Researcher: The target is a polyubiquitin-like protein from Gnathostomata, possibly a single domain of it.

Target sequence: MILQVKFMTGDIVPLEINPSIQVSALKTLIYEKTKVPVYQQRLVIQNGNTQELKDNKRLSDYCVSPSNTVMLIVKNEERMQIFLQNDKGKLSTYDVRPSQSVEEFKAQVQRQERVPVNQQRLMYEGKQLEDGRLLADYNIQPESTIFLLLRLRGGSL

Starting minibinder: NRRDAIRIFRRLIRRASRTEAEQAEIMLRRHEARERNAGSPEEIREIMNDFIQQLSAFLVLMSQ

The two are predicted to dock like this:
Amino acid sequence: MILQVKFMTGDIVPLEINPSIQVSALKTLIYEKTKVPVYQQRLVIQNGNTQELKDNKRLSDYCVSPSNTVMLIVKNEERMQIFLQNDKGKLSTYDVRPSQSVEEFKAQVQRQERVPVNQQRLMYEGKQLEDGRLLADYNIQPESTIFLLLRLRGGSL
Amino acid sequence: NRRDAIRIFRRLIRRASRTEAEQAEIMLRRHEARERNAGSPEEIREIMNDFIQQLSAFLVLMSQ
């Protein structure tokens, strides 16, 4: 189906989607197309009453037709709490802004874990966090876990 | 009614965070421009329906 994503400003972004898509996955597609971070997205429909779409539901759980329109409201950026698991399994808590750089996050990790930045390999959902990117570029969720691995000596360029 | 809805919306804009308030202000200015340029009763009804839907969505999020 073609879903019409309508911003509060009036702009409309069409998405081709399967109606059985989970709302969390829908928000990821919206992020890919619009660069609005998933945690800043609130999706609302009008189907006789006004309802917010919940992440753990499918789009098909809501009566979106016949208009096939959802309204996107962008929340203010807020700090979020995430976890870091080190190579020994220890879990630590970090207060971050999604808009902060990977470099800034690596500096936080160095201060708290006492691991030099040049030895850090940070993994989220199978992707390595790279300098020159923002945390938001990886769609990191609140209360999710980033894995700290140590760089292998002599094994990479 | 329309005047009361606009008054309520402006009060909510003052209380909203910066990102939410900026979106709502753009929406309100766009609504006012559409009203001024409406040429038929059908256009006016469509414009008002859009405005009420946007206001309802904003109210739901601000009530949380």

Modeller: All structures and effects on binding here are computed, and nothing has been measured in an assay.

Researcher: What does S17->G/E20->D/D50->E do to the binder?

Modeller: Predicted binding is greatly reduced, and the mutant cannot be placed reliably on the target. In the starting design, loop residue S17 touches the target's N76, E20 in helix 2 lies against its K75, and D50 in helix 3 forms a salt bridge with its K6. Both acids keep their charge but change their reach, and glycine may loosen the loop. No single mutation can be blamed, so the starting design remains the parent.

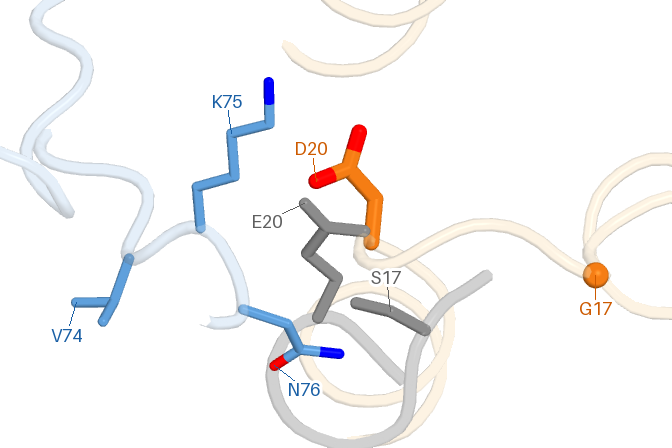
E20->D and S17->G near V74, K75 and N76, with old side chains gray, new ones orange and target residues blue. Throughout, dashed lines are the polar contacts of just the one model drawn; the description keeps to bonds found in a majority of the models.

Researcher: And L61->Q, late in helix 3?

Modeller: It is a poorer predicted binder, with an uncertain position on the target. L61 rests on the target's V44, I73 and R42, a largely hydrophobic patch on its strands. A polar amide would probably give up water there and gain little in return.

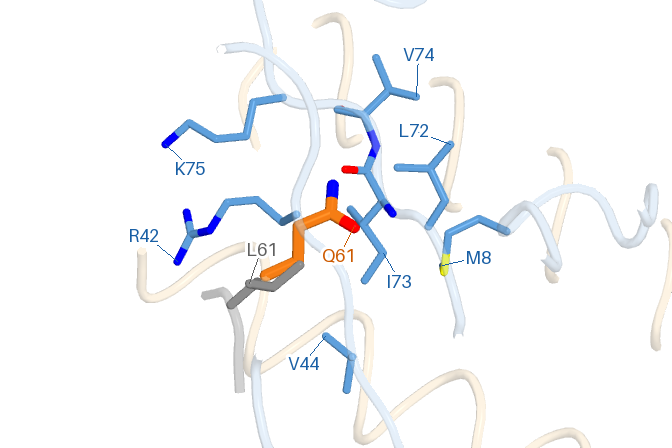
L61->Q laid onto the parent's pose, by the target's R42, V44 and I73.

Researcher: How about Q54->N/S56->N/F58->N/L61->M, all in helix 3?

Modeller: This is predicted to impair binding severely, and no dependable complex emerges. Q54 hydrogen bonds to the backbone of the target's M8 and touches its M71, F58 covers M8, and S56 is peripheral. Shortening Q54 and removing the ring of F58 could both weaken the hold around M8, though neither is isolated here.

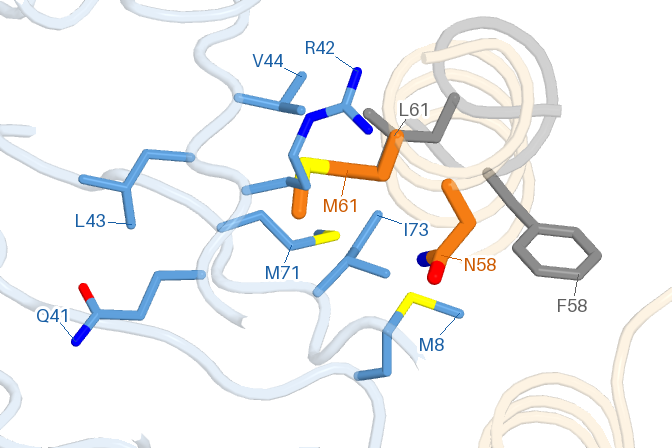
L61->M and F58->N laid onto the parent's pose, near the target's M8, V44 and I73.

Researcher: What happens with T19->L/Q54->I/S56->P?

Modeller: The mutant is inferior by the score, and its placement is unclear. T19, early in helix 2, nestles against the target's V74, K75 and N76 and hydrogen bonds to N76. Neither leucine nor isoleucine can make the side-chain hydrogen bonds of the residue it replaces, and proline may distort helix 3.

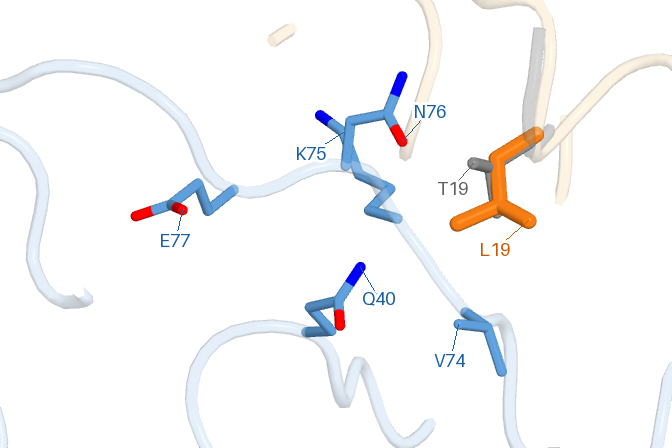
T19->L beside the target's V74, K75 and N76.

Researcher: And A24->P/M27->I/Q53->F/Q64->E?

Modeller: Predicted binding is reduced, without a trustworthy structure of the complex. In the parent, A24 grazes the target's M8, M27 leans on it, Q53 meets its Q46, and the terminal Q64 hydrogen bonds to its R42 and E52. Proline inside helix 2 is one suspect, and a new negative charge near E52 is another.

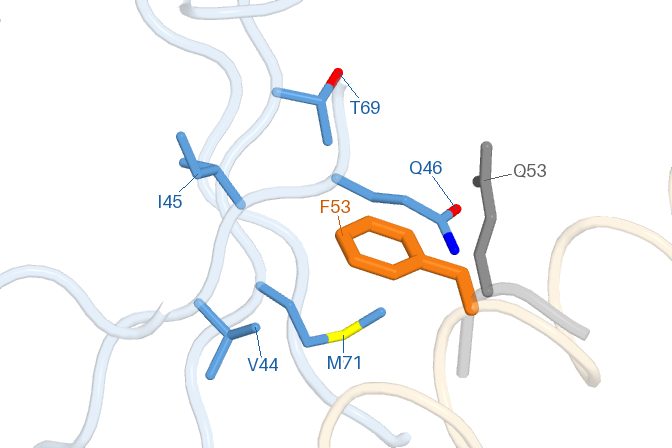
Q53->F near the target's V44, Q46 and M71.

Researcher: What about T19->E alone?

Modeller: It is a much poorer predicted binder and finds no convincing docking position. Threonine fits closely against the target's V74 to N76. A longer, charged side chain probably cannot reproduce that fit and hydrogen bonding.

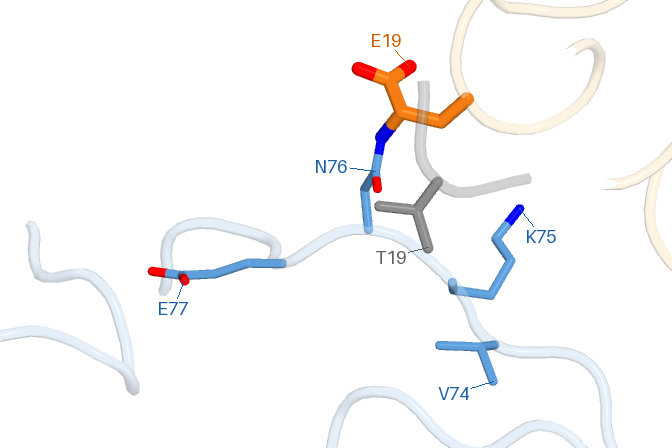
T19->E beside the target's V74, K75, N76 and E77.

Researcher: How does R18->A/I26->R/Q64->L fare?

Modeller: It is predicted to impair binding, and the arrangement of the complex is in doubt. R18 only brushes the target's N76, while I26 in helix 2 sits against its T9. The mutant swaps that hydrophobic contact residue for a charged one and removes the amide that Q64 offers the target's R42 and E52. Either could contribute.

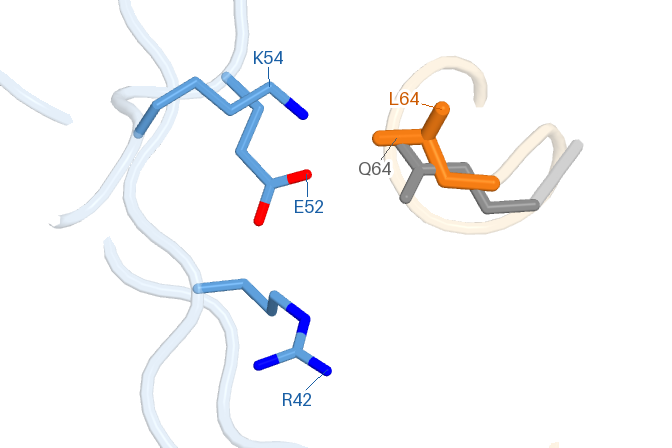
Q64->L near the target's R42 and E52.

Researcher: And T19->S?

Modeller: Predicted binding is reduced, and the mutant has no reliable placement. Serine keeps the hydroxyl but lacks threonine's methyl group. That suggests the fit against the target's V74 to N76 matters as well as the ability to hydrogen bond.

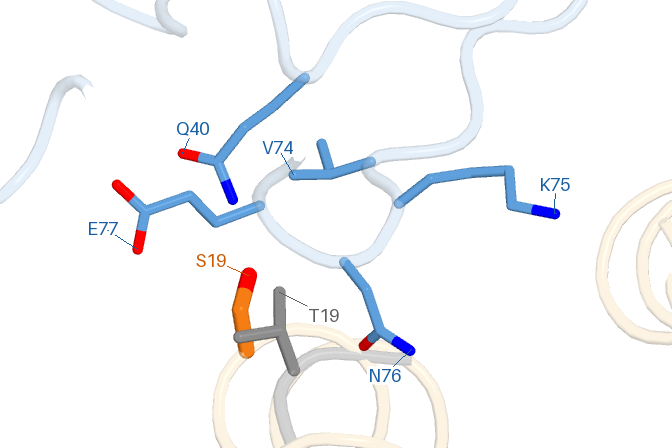
T19->S beside the target's V74, K75 and N76.

Researcher: What does R30->N do, further along helix 2?

Modeller: Predicted binding is essentially unchanged. Arginine lies against the target's G10, whereas asparagine hydrogen bonds to the backbone of its T9. One contact seems to make up for the other, and the parent keeps R30.

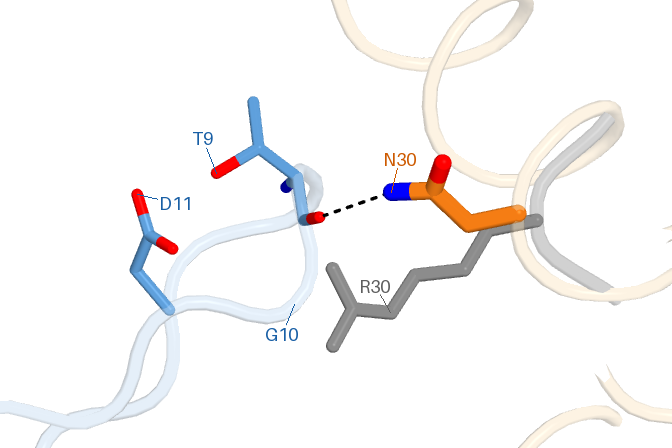
R30->N by the target's T9, G10 and D11.

Researcher: And E20->D/M27->R/D50->N/L61->R?

Modeller: This one is inferior by the score, with no clear way of sitting on the target. Arginines replace the hydrophobic side chains facing the target's M8 and its V44 and I73. Position 50 also loses the charge that pairs with the target's K6, and position 20 is shortened beside its K75. Their separate effects are unknown.

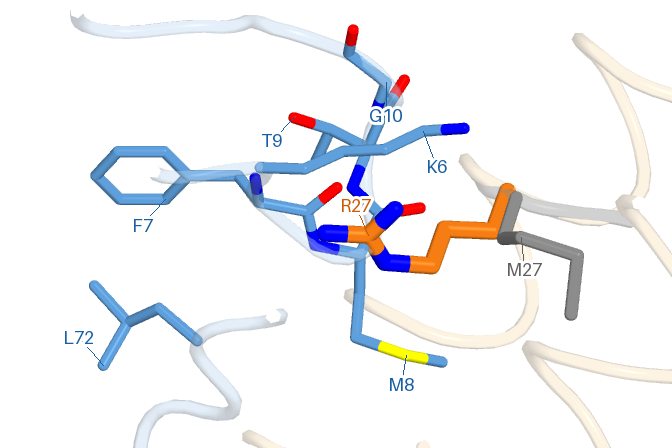
M27->R laid onto the parent's pose, near the target's M8, T9 and G10.

Researcher: What about Q54->R, in helix 3?

Modeller: It is a better predicted binder and becomes the parent. Arginine keeps glutamine's hydrogen bond to the backbone of the target's M8 and adds one to the backbone of F7. It also lies along the target's K6, M8 and M71. Those contacts apparently outweigh having a positive charge close to K6. Nearby, the binder's R30 leaves the target's G10 and forms a salt bridge with its D11.

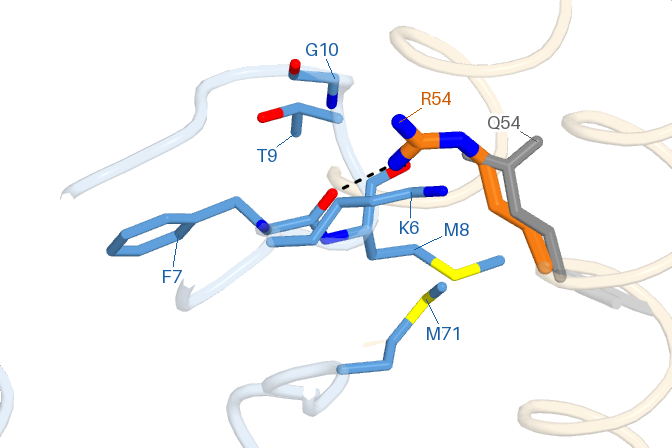
Q54->R among the target's K6, F7, M8 and M71.

Researcher: On that parent, what does S17->P/D50->E/L59->V/V60->F give?

Modeller: Predicted binding is improved, and the whole set is carried forward. V60 touches only the target's T50, but the phenylalanine ring extends across T50, Q51 and E52. P17 still meets the target's N76 and may stiffen the binder's loop. Position 59 makes no lasting contact either way, while the salt bridge from position 50 to the target's K6 is lost, along with some packing elsewhere on helix 3. The ring's wider coverage is a plausible cause of the gain, but it is not isolated.

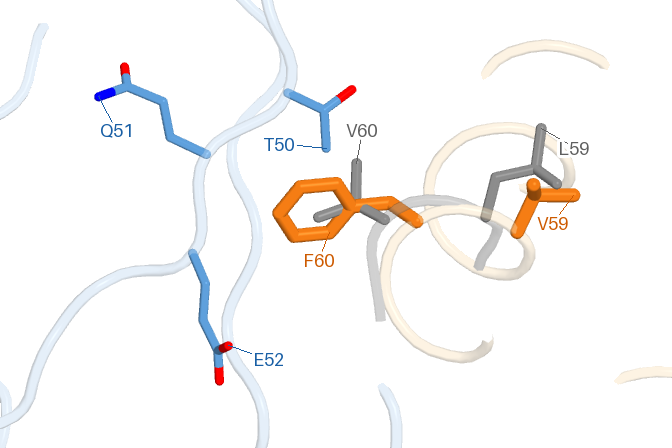
V60->F and L59->V, with the target's T50, Q51 and E52.

Researcher: And D4->R, in helix 1?

Modeller: The charge reversal leaves predicted binding about the same. Neither side chain has a persistent contact with the target, which probably explains the indifference. The parent keeps D4.

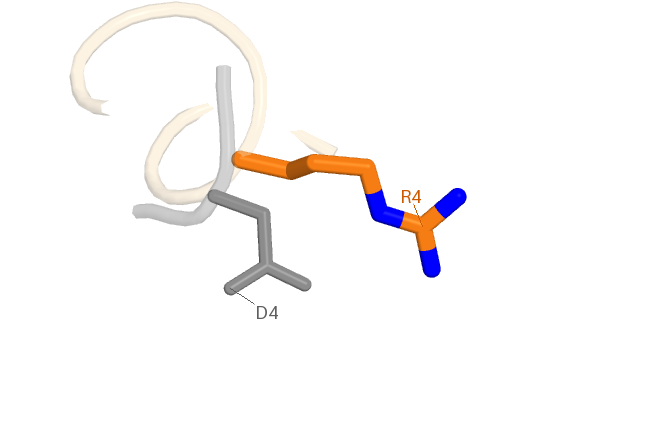
D4->R, with no target residue close enough to be drawn.

Researcher: How about T19->L/A24->G/M27->A/Q53->E?

Modeller: The mutant is a poorer predicted binder. L19 still touches the target's N76 but loses threonine's hydrogen bonds and its contacts with V74 and K75. G24 and A27 offer the target's M8 little, while E53 keeps the backbone hydrogen bond to its Q46. The losses at position 19 fit the earlier results there, though glycine may also weaken helix 2.

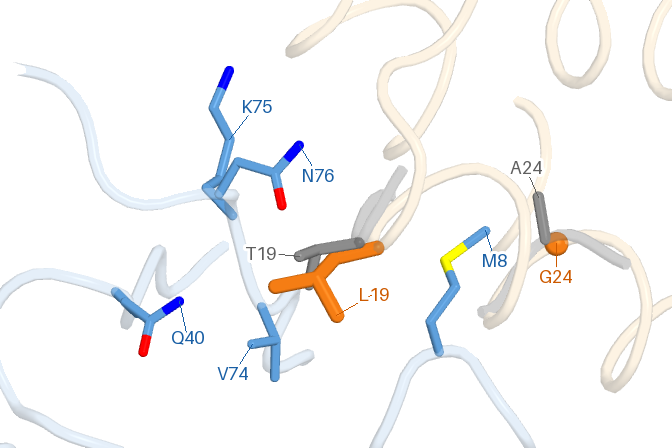
T19->L and A24->G, with the target's M8, V74, K75 and N76.

Researcher: What comes of Q23->M/R30->Y/S56->T/L61->M?

Modeller: Predicted binding falls sharply, and the complex cannot be modelled with confidence. Q23, in helix 2, spans the target's M8, T9 and V74 and hydrogen bonds to the backbone of V74, which methionine's side chain cannot do. Tyrosine cannot replace the salt bridge from R30 to the target's D11. These are likely costs, but the changes at 56 and 61 may share the blame.

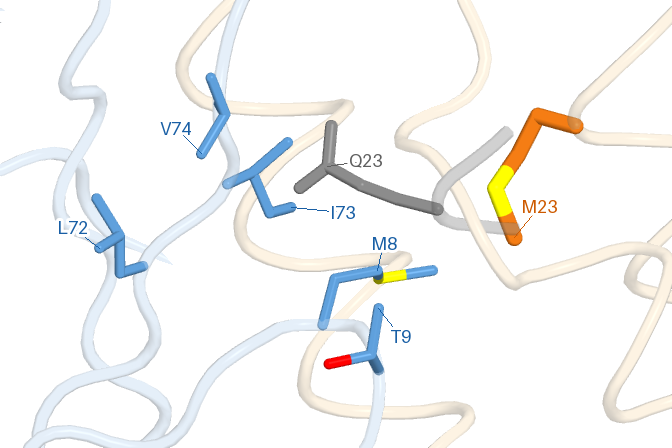
Q23->M laid onto the parent's pose, near the target's M8, T9 and V74.

Researcher: And I26->W alone?

Modeller: It is predicted to impair binding. Tryptophan touches the target's T9 just as isoleucine does, without gaining a new partner. Meanwhile the binder's Q23 loses contact with T9, and its R30 trades the salt bridge with the target's D11 for contact with G10. The extra bulk seems to disturb its neighbours.

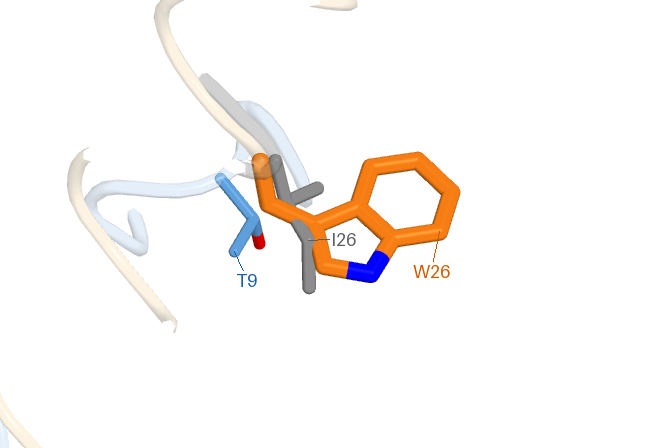
I26->W against the target's T9.

Researcher: What about T19->S/Q53->G/L61->M?

Modeller: It is far inferior by the score. S19 hydrogen bonds to the target's N76 and the backbone of V74 but loses threonine's packing against V74 and K75. G53 keeps the backbone bond to the target's Q46, and M61 keeps leucine's partners while also reaching the target's E52. These modest shifts do not explain so large a drop. Serine at 19 is already unfavorable alone, and glycine may destabilize helix 3.

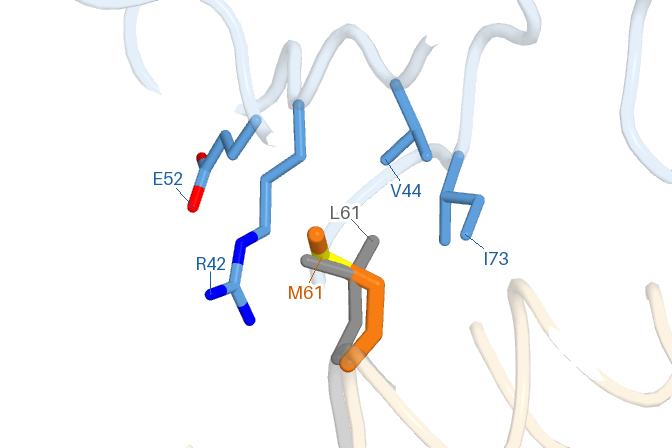
L61->M against the target's R42, V44, E52 and I73.

Researcher: And P17->N/R54->K/Q64->L?

Modeller: Binding is predicted to be greatly impaired. Lysine keeps a positive charge near the target's K6 and still touches its M71, but loses arginine's packing against M8 and its hydrogen bonds to the backbone of F7 and M8. N17 still meets the target's N76, and position 64 is marginal before and after. In helix 2, T19 loses its backbone bond to N76 and Q23 its contact with M8. The loss of arginine's guanidinium group is the likeliest cause, though it is not isolated.

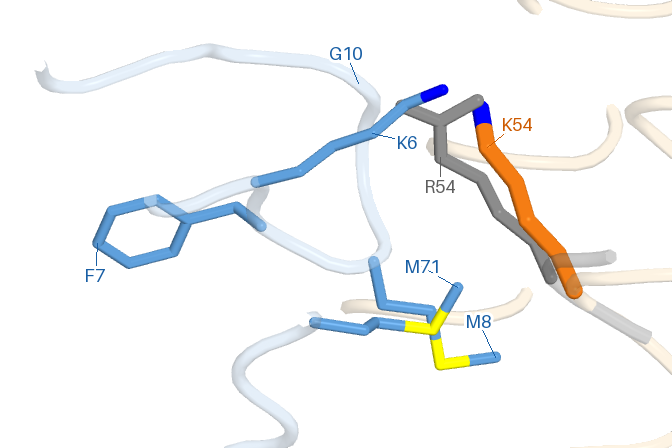
R54->K among the target's K6, F7, M8 and M71.

Researcher: What does M27->A/I44->R/L55->I do?

Modeller: It is predicted to improve binding and becomes the parent. In helix 3, I55 reaches the target's M8, which leucine does not do steadily. The smaller A27 still touches M8, perhaps leaving room for that approach, and R44 stays clear of the target. The binder's E50 now pairs with the target's K6, R54 gains contact with G10, and A57 regains V44, although Q23 and R30 lose contacts with T9. Credit belongs to the set, since M27->A also appears in an earlier, poorer mutant.

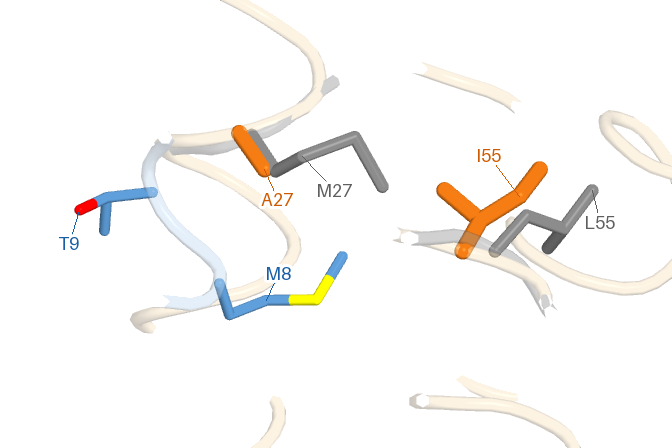
M27->A and L55->I by the target's M8 and T9.

Researcher: Which design is best overall?

Modeller: That last mutant, which carries S17->P/M27->A/I44->R/D50->E/Q54->R/L55->I/L59->V/V60->F. It is a far better predicted binder than the starting design, and its interface is modelled with confidence.

Final sequence: NRRDAIRIFRRLIRRAPRTEAEQAEIALRRHEARERNAGSPEERREIMNEFIQRISAFVFLMSQ

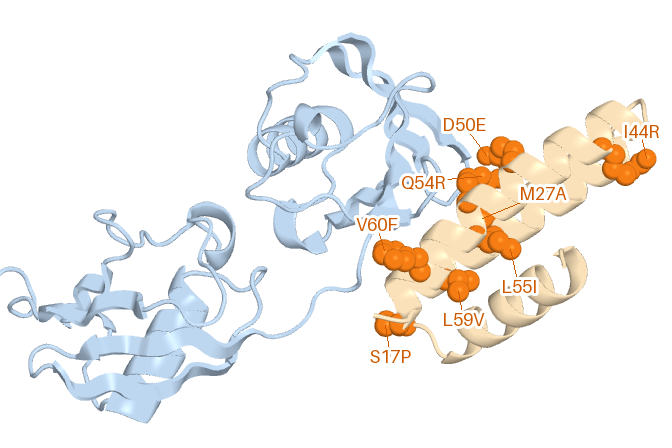
The final complex, with the target pale blue, the binder pale orange and side chains that differ from the start shown as orange spheres.

Researcher: What does this target want from a binder?

Modeller: The predictions favor a close, mostly hydrophobic enclosure of the target's M8, supplied by the binder's F9, A27, I55 and F58 together with Q23 and R54. Arginine is the preferred residue tried at 54, where it can both lie along the target and hydrogen bond to its backbone.

In helix 2, they favor threonine at 19 against the target's V74 to N76, and a moderately sized hydrophobic residue at 26 against its T9. The best design also keeps Q23 bonded to the backbone of the target's V74. Along helix 3, the predictions favor leucine at 61 over the target's V44 and I73, and probably an aromatic ring at 60 over its T50 and Q51. The binder's E20, R30 and E50 complement the target's K75, D11 and K6, though these salt bridges vary between models and their individual worth is uncertain.

The predictions argue against replacing T19, even with serine, against a polar residue at 61, and against tryptophan at 26. Lysine at 54 and proline or glycine inside the contacting helices are also best avoided, although that evidence comes only from combined mutations.